Designing a minibinder against single-stranded DNA-binding protein

Target sequence: MSGSLNKVQLIGRLGADPEIKQMVNGKNVARLSVATSQSWKDKSTGERKEKTEWHRVVIFNEGLVNIVQQYLKKGANVYLEGQLSTRKWKDEKSGQDKYSTEVVLQGYNSSLTMLGGKNNPNNSNEASQEKSSLPNDQMSQDNSDLDDEIPF

Starting binder sequence: GLAYERAFKAMFRRVWRGASRRQRRFLRRNFPRYAAKYNRIRRNFPGLSPRQLALIMRNRIRAHLAQ

Structure prediction before any mutation:
Amino acid sequence: MSGSLNKVQLIGRLGADPEIKQMVNGKNVARLSVATSQSWKDKSTGERKEKTEWHRVVIFNEGLVNIVQQYLKKGANVYLEGQLSTRKWKDEKSGQDKYSTEVVLQGYNSSLTMLGGKNNPNNSNEASQEKSSLPNDQMSQDNSDLDDEIPF
Amino acid sequence: GLAYERAFKAMFRRVWRGASRRQRRFLRRNFPRYAAKYNRIRRNFPGLSPRQLALIMRNRIRAHLAQ
């Protein structure tokens, strides 16, 4: 299986508040509805045209679910990275098997970034980075030790 | 151009400043990979501002450090 690639990148907006469900094993799963839009000018009429695609996004990554639960709301602008998965489900109305293609965020290779700070509680995006205190950070960078230099 | 380079470097400096000695070795080792990813995402999403792209890359780097 090393010869395949399954990678999706999207930038879009949430069309609804996230749904959070708890699985039997106690872990939470987040489901998002993400809209992406294209617009263009119709050459024959001069009119502005727009097409919106709706994407189902499922998040199993526990750290990302926590961010979603605490900070994401309808209308939020996000960047995300995950993989395609198609699942089967039964439509109660018709009794038939139905298929849904979803973007799944799971594991280290998944990513979610909030792009517009105004949709979040105060300091939420930047508060998640304040946890890293590093006791050895007092080692002087002004000494002759250039081995600790930033790579540019 | 220049604004994107400045945003990447500013973001990376903040990550570097908060990193342990071991984490700094990891960051240095992977720096070309991070720079390449930054430029690749920029090409794929040209509407991103320098700040937005730096935030995306910061989150990817932090996830990478955590594995």

The site on the target includes a strand surface around Ile11, Tyr79, Glu81 and Thr113, nearby loops, and an acidic tail ending in Ile150, Pro151 and Phe152. The binder has 67 residues and three helices. At the start, helices 1 and 2 hold the tail, while helix 3 and the preceding loop meet the strands. All structures and binding outcomes here are computed rather than measured. Every substitution is in the binder, and each trial builds on the running best, initially the starting design.

Trial 1. Q: Is predicted binding gained or reduced with Leu48 to Ile? A: Reduced. In the loop before helix 3, Leu48 rests against target Ile11 and Leu115, whereas Ile only grazes Ile11. Branching closer to the backbone probably fits this hydrophobic patch less well, so Leu stays.

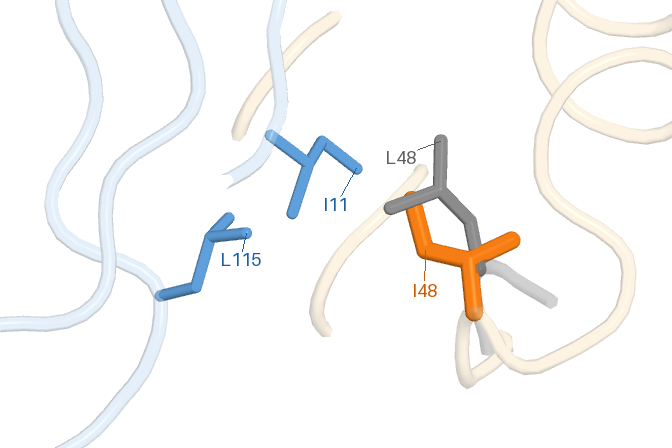
Leu48 to Ile beside target Ile11 and Leu115, with the old side chain gray, the new one orange and target residues blue. In every panel, a dashed line is a polar contact in that particular model; only those that persist from model to model count as bonds in the text.

Trial 2. Q: With Gly1 to Ser, Gln52 to Glu and His64 to Gln, is the binder predicted to bind more tightly than the running best? A: No, binding is essentially unchanged. In helix 3, Glu52 still lies against target Leu115 but lacks Gln's hydrogen bond to its backbone, and Gln64 only brushes target Tyr108 and Asn109. Position 1 has no lasting contact either way. None is kept.

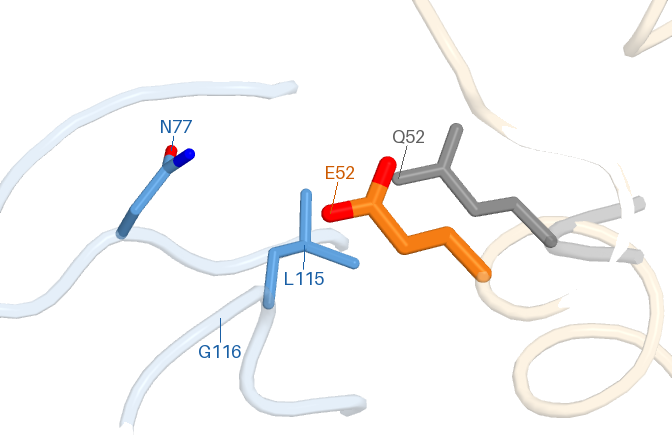
Gln52 to Glu near target Asn77, Leu115 and Gly116.

Trial 3. Q: What is the predicted effect of Lys37 to His, Ala63 to Asn and His64 to Gln? A: Favourable: binding improves. The old residues offered little contact. With the binder repositioned, His37 in helix 2 hydrogen bonds to target Lys7 and Glu81. In helix 3, Asn63 bonds to target Asn61 and the backbone of Gly107, Tyr108 and Ser110. Gln64 lies against target Tyr108 and bonds to its backbone and to Asn109. Amides, which both donate and accept hydrogen bonds, plausibly suit this loop's exposed backbone. Binder Phe26 also gains contact with target Tyr108. The three are carried forward together.

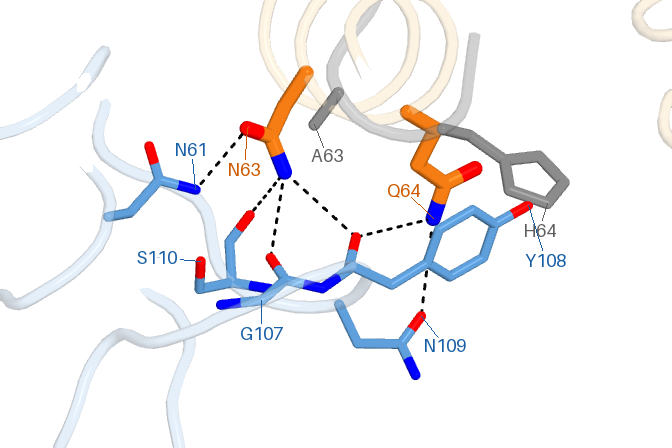
Ala63 to Asn and His64 to Gln with target Asn61 and Gly107 through Ser110.

Trial 4. Q: After Arg24 to Phe and Phe26 to Tyr, does predicted binding go down? A: Yes, it goes down. In helix 2, Phe24 finds target Leu146, but Tyr26 loses Phe's contact with target Tyr108. The binder shifts, and His37 no longer bonds to target Lys7. These losses may outweigh the new tail contacts, and neither substitution is kept.

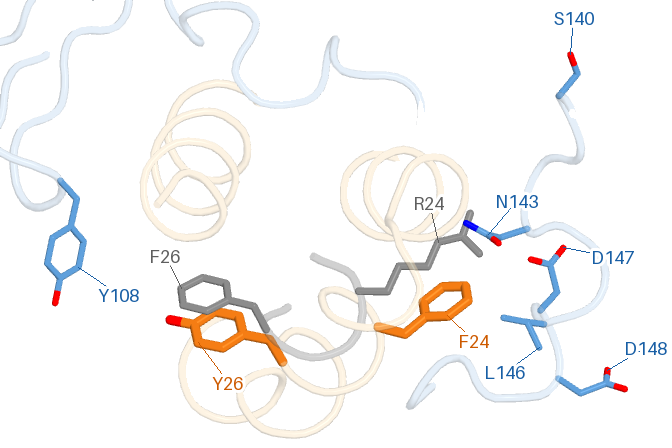
Arg24 to Phe and Phe26 to Tyr, with target Tyr108, Asn143 and Leu146 through Asp148.

Trial 5. Q: Do Phe31 to Leu and Asn59 to Ile raise or lower predicted binding? A: They lower it sharply. Phe31 in helix 2 lay against target Pro151 and Phe152, and Asn59 in helix 3 hydrogen bonded to target Thr113. The variant cannot be placed reliably, so its contacts are unknown. Losing the ring, the amide or both could be responsible, and the pair is dropped.

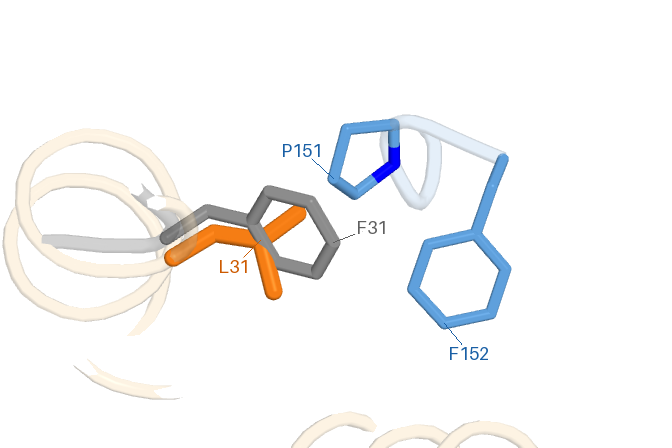
Phe31 to Leu with target Pro151 and Phe152.

Trial 6. Q: Is tighter binding predicted with Arg33 to His and Gln52 to Glu? A: Yes, it is tighter. Glu52 stays against target Leu115 while the backbone hydrogen bond moves to Gly116, whose NH could suit a carboxylate. Binder Arg51, Leu55 and Arg58 gain contacts with target Asn122 or Asn123. Position 33 in helix 2 has no stable contact before or after. Glu52 also appeared in the neutral trial 2, so its benefit may depend on context. Both are carried forward.

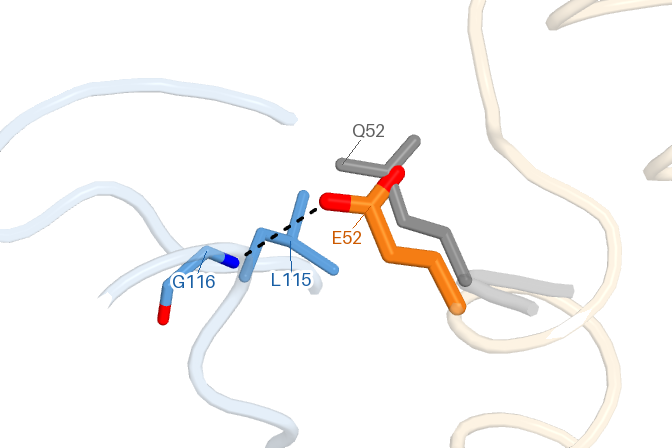
Gln52 to Glu beside target Leu115 and Gly116.

Trial 7. Q: How does Arg60 to Lys affect predicted binding? A: Favourably: binding improves. In helix 3, Arg60 formed a salt bridge with target Glu81 and a hydrogen bond with Asn109, but sat close to the positive Lys7. Lys keeps the salt bridge and loses the other two interactions. Relief of repulsion is a likely explanation, and Lys60 joins the running best.

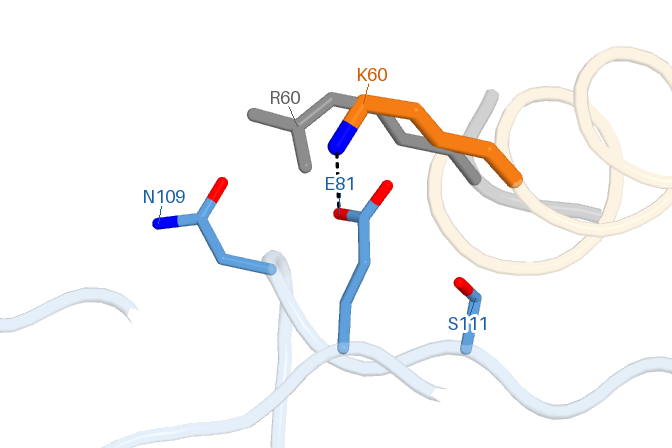
Arg60 to Lys with target Glu81, Asn109 and Ser111.

Trial 8. Q: Does predicted binding fall after Arg24 to Asn and Glu52 to Tyr? A: Yes, steeply. Position 24 has no lasting contact in either form. Tyr52 preserves the contact with target Leu115 and the bond to the Gly116 backbone, while binder Asn59 loses a bond to the backbone of target Leu112. These modest changes do not explain so large a fall. Neither substitution is kept.

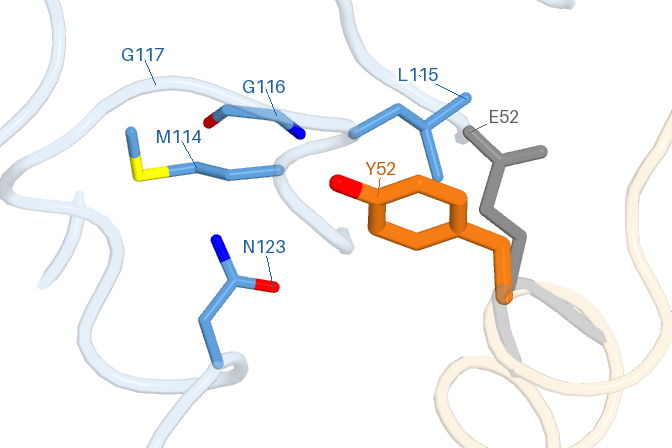
Glu52 to Tyr beside target Met114 through Gly117.

Trial 9. Q: Is predicted binding gained or reduced with Phe31 to Val, Arg40 to Asp and Gln67 to Lys? A: Reduced. Val31 touches target Pro151 but no longer Phe152, suggesting it is too small to replace the ring. In helix 2, Asp40 removes a positive charge near target Lys7 but only skims Gln9. The terminal Lys67 rests on target Tyr108, as Gln did. The binder shifts, and the set is discarded.

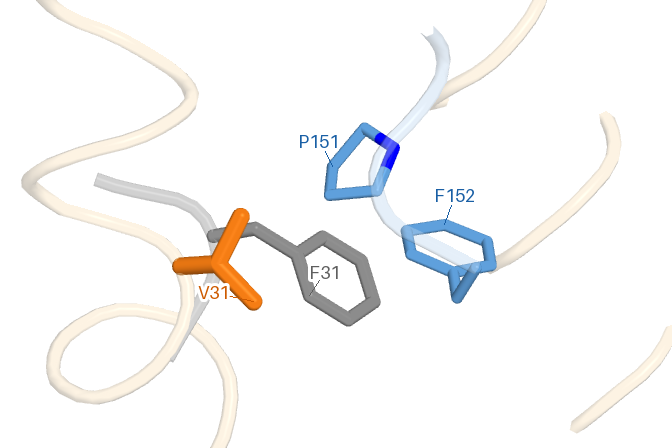
Phe31 to Val with target Pro151 and Phe152.

Trial 10. Q: With Arg58 to Val and Lys60 to Glu, is the binder expected to bind more tightly than the running best? A: No, binding is far weaker, and no dependable placement emerges. In helix 3, Arg58 only grazed target Asn122, whereas Lys60 paired with target Glu81. Putting an acid opposite that acid is the likelier cause, though it is not tested alone. Neither is kept.

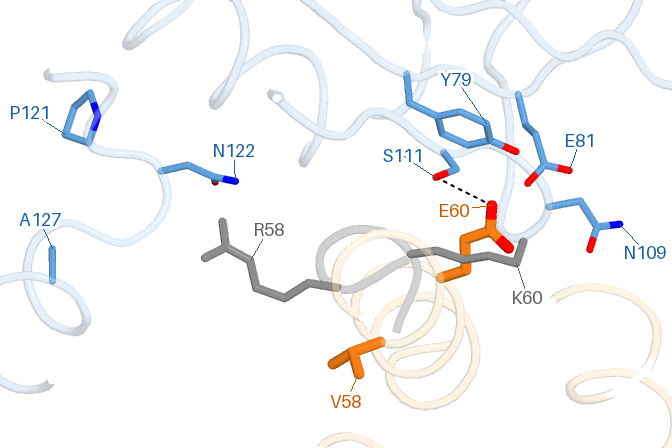
Lys60 to Glu and Arg58 to Val, with target residues including Glu81 and Asn122.

Trial 11. Q: What is the predicted effect of Gln23 to Leu and Arg62 to Lys? A: Neutral: binding is about the same. Position 23 in helix 2 remains without a lasting contact. In helix 3, Lys62 adds a hydrogen bond to target Gln129, but the binder shifts, and its Asn59 and Gln64 lose bonds to target Leu112 and Asn109. Gains and losses may cancel, and the running best stands.

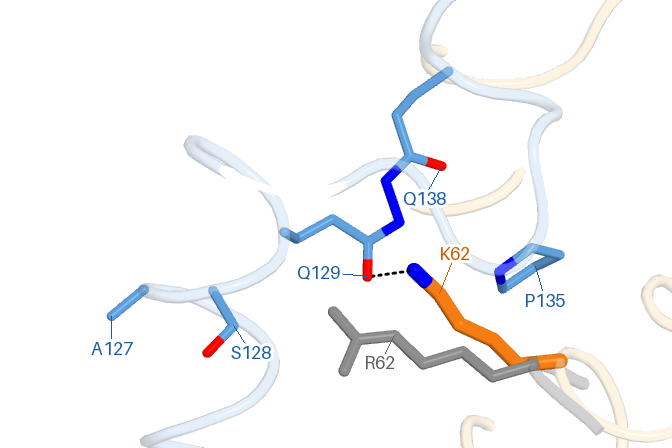
Arg62 to Lys near target Ala127, Ser128 and Gln129.

Trial 12. Q: After Ser20 to Pro, Arg40 to Tyr and Leu55 to His, does predicted binding go down? A: Yes, a long way. Tyr40 hydrogen bonds to target Gln9, and His55 in helix 3 keeps Leu's contact with target Asn122 while adding a bond to Glu126. However, the binder moves, and its His37 and Asn59 lose bonds to target Lys7 and Leu112. Pro20, like Ser, has no stable contact, but might constrain the loop after helix 1. All are dropped.

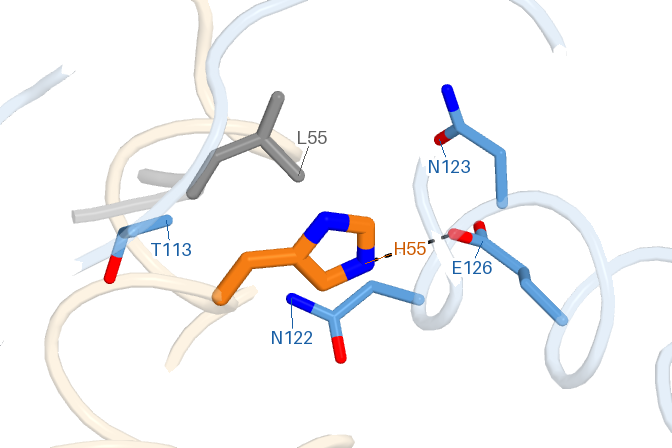
Leu55 to His with target Thr113, Asn122, Asn123 and Glu126.

Trial 13. Q: Do Lys9 to Arg, Phe26 to Trp and Leu48 to Phe raise or lower predicted binding? A: They lower it greatly. Arg9 in helix 1 touches target Phe152 as Lys did, but Trp26 loses target Tyr108. Phe48 adds target Tyr79 to Leu's contacts, while nearby binder Glu52 loses its hold on target Leu115 and Gly116. The larger rings may disturb the fit, and none of the three is kept.

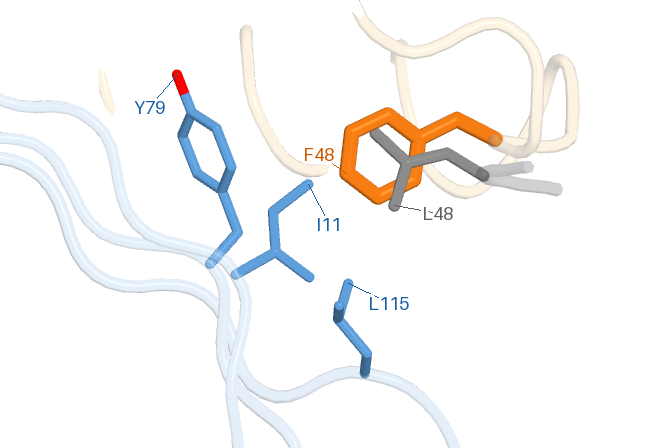
Leu48 to Phe with target Ile11, Tyr79 and Leu115.

Trial 14. Q: Is tighter binding predicted with Arg13 to Leu, Arg21 to Phe and Phe45 to Ile? A: No, binding is weaker. In helix 1, Leu13 keeps target Ile150 but trades Phe152 for Asp148, and the tail contacts rearrange as the binder shifts. Ile45 in the loop still meets target Ile11, and position 21 in helix 2 has no lasting partner. A poorer grip on the tail may be responsible. The set is discarded.

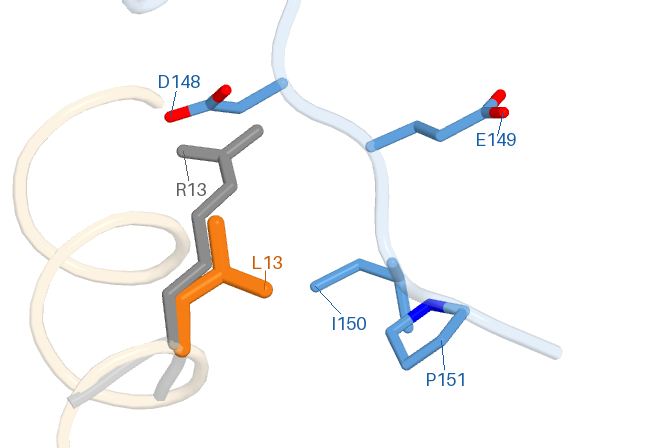
Arg13 to Leu with target Asp148 through Pro151, the old binder overlaid on the new pose.

Trial 15. Q: How do Glu52 to Gln and Gln64 to His affect predicted binding? A: Very unfavourably. Both restore starting residues. Gln52 bonds to the backbone of target Leu115 instead of Gly116. His64 still touches and bonds to target Tyr108, but lacks the bonds to its backbone and to Asn109. The binder shifts, suggesting that these particular bonds help seat helix 3. Glu52 and Gln64 stay.

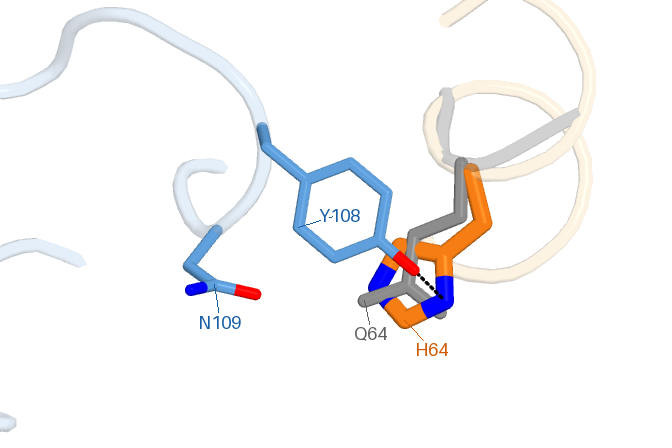
Gln64 to His with target Tyr108 and Asn109, the old binder overlaid on the new pose.

Trial 16. Q: Does predicted binding fall after Lys9 to Arg, Asn59 to Val and Asn63 to Ala? A: Yes, heavily. Arg9 retains target Phe152, but Val59 cannot make Asn's bonds to target Thr113 and the Leu112 backbone, and Ala63 loses all of Asn's bonds to the target loops. The binder moves. Removing both amides probably unseats helix 3, and nothing is kept.

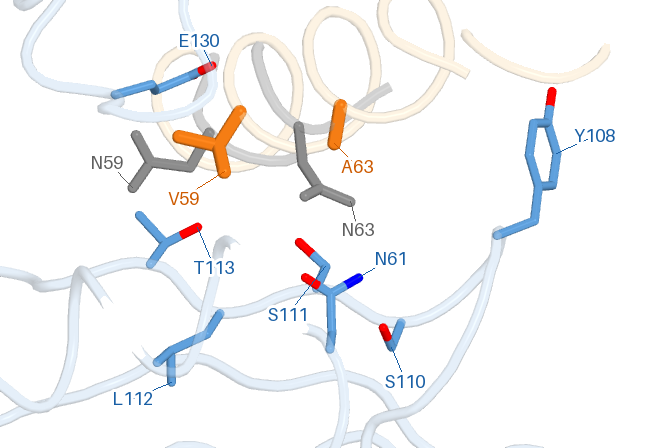
Asn59 to Val and Asn63 to Ala, with target Asn61, Tyr108 and Ser110 through Thr113.

Trial 17. Q: Is predicted binding gained or reduced with Arg14 to Ala, Phe26 to Leu and Arg28 to Lys? A: Reduced. Position 14 in helix 1 has no lasting contact. In helix 2, Lys28 bonds to the backbone of target Leu146, where Arg only brushed the tail. Leu26 loses target Tyr108, as Tyr and Trp did, and binder Glu52 and Asn59 each lose a bond to the target backbone. These losses probably dominate, and the set is dropped.

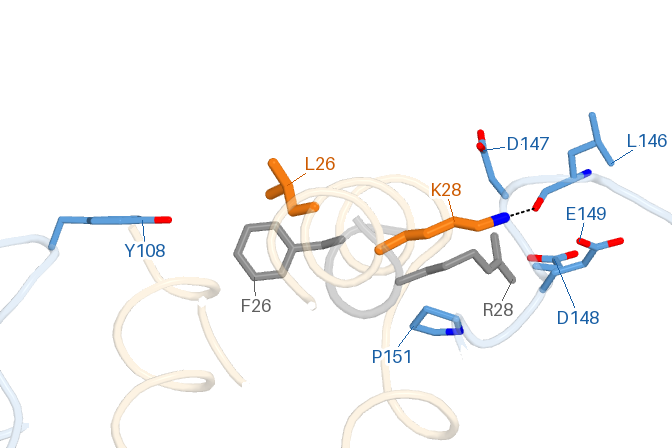
Arg28 to Lys and Phe26 to Leu, with target Tyr108, Leu146 through Glu149 and Pro151.

The overall best is the design from trial 7, which carries His33, His37, Glu52, Lys60, Asn63 and Gln64. It is predicted to bind far better than the start, with a confidently modelled interface.

Final binder sequence: GLAYERAFKAMFRRVWRGASRRQRRFLRRNFPHYAAHYNRIRRNFPGLSPRELALIMRNKIRNQLAQ

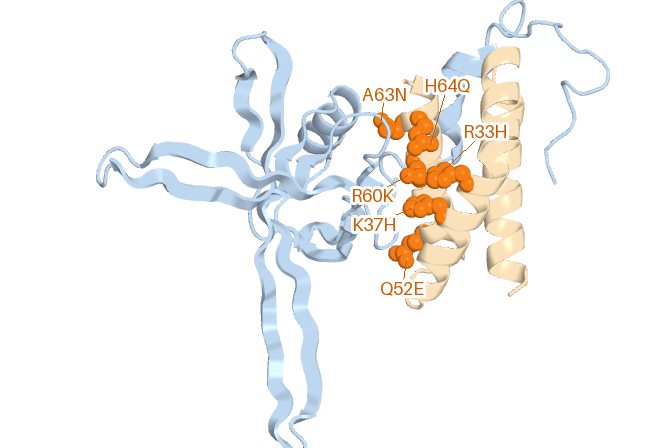
The final complex, with the target pale blue, the binder pale orange and side chains that differ from the start as orange spheres.

For this target, the predictions favour a helix 3 rich in hydrogen bonding groups. Binder Asn59, Asn63 and Gln64 supply amides to the target stretch from Gly107 to Thr113, and Glu52 meets the backbone of target Gly116. Target Glu81 is best served by binder Lys60, with His37 linking it to target Lys7.

They also favour well-fitted nonpolar contacts: binder Leu48 on target Ile11 and Leu115, Phe26 on target Tyr108, and Phe31 on target Pro151 and Phe152. Binder Phe12 and Trp16 also cradle the tail, although neither is varied.

The predictions argue against an acid or Arg at binder position 60, nonpolar residues at 59 and 63, smaller side chains at 31, Tyr at 52, and the replacements tried at 26 and 48. Only Leu48 to Ile and Arg60 to Lys are tested alone, so the other preferences are inferred from combinations.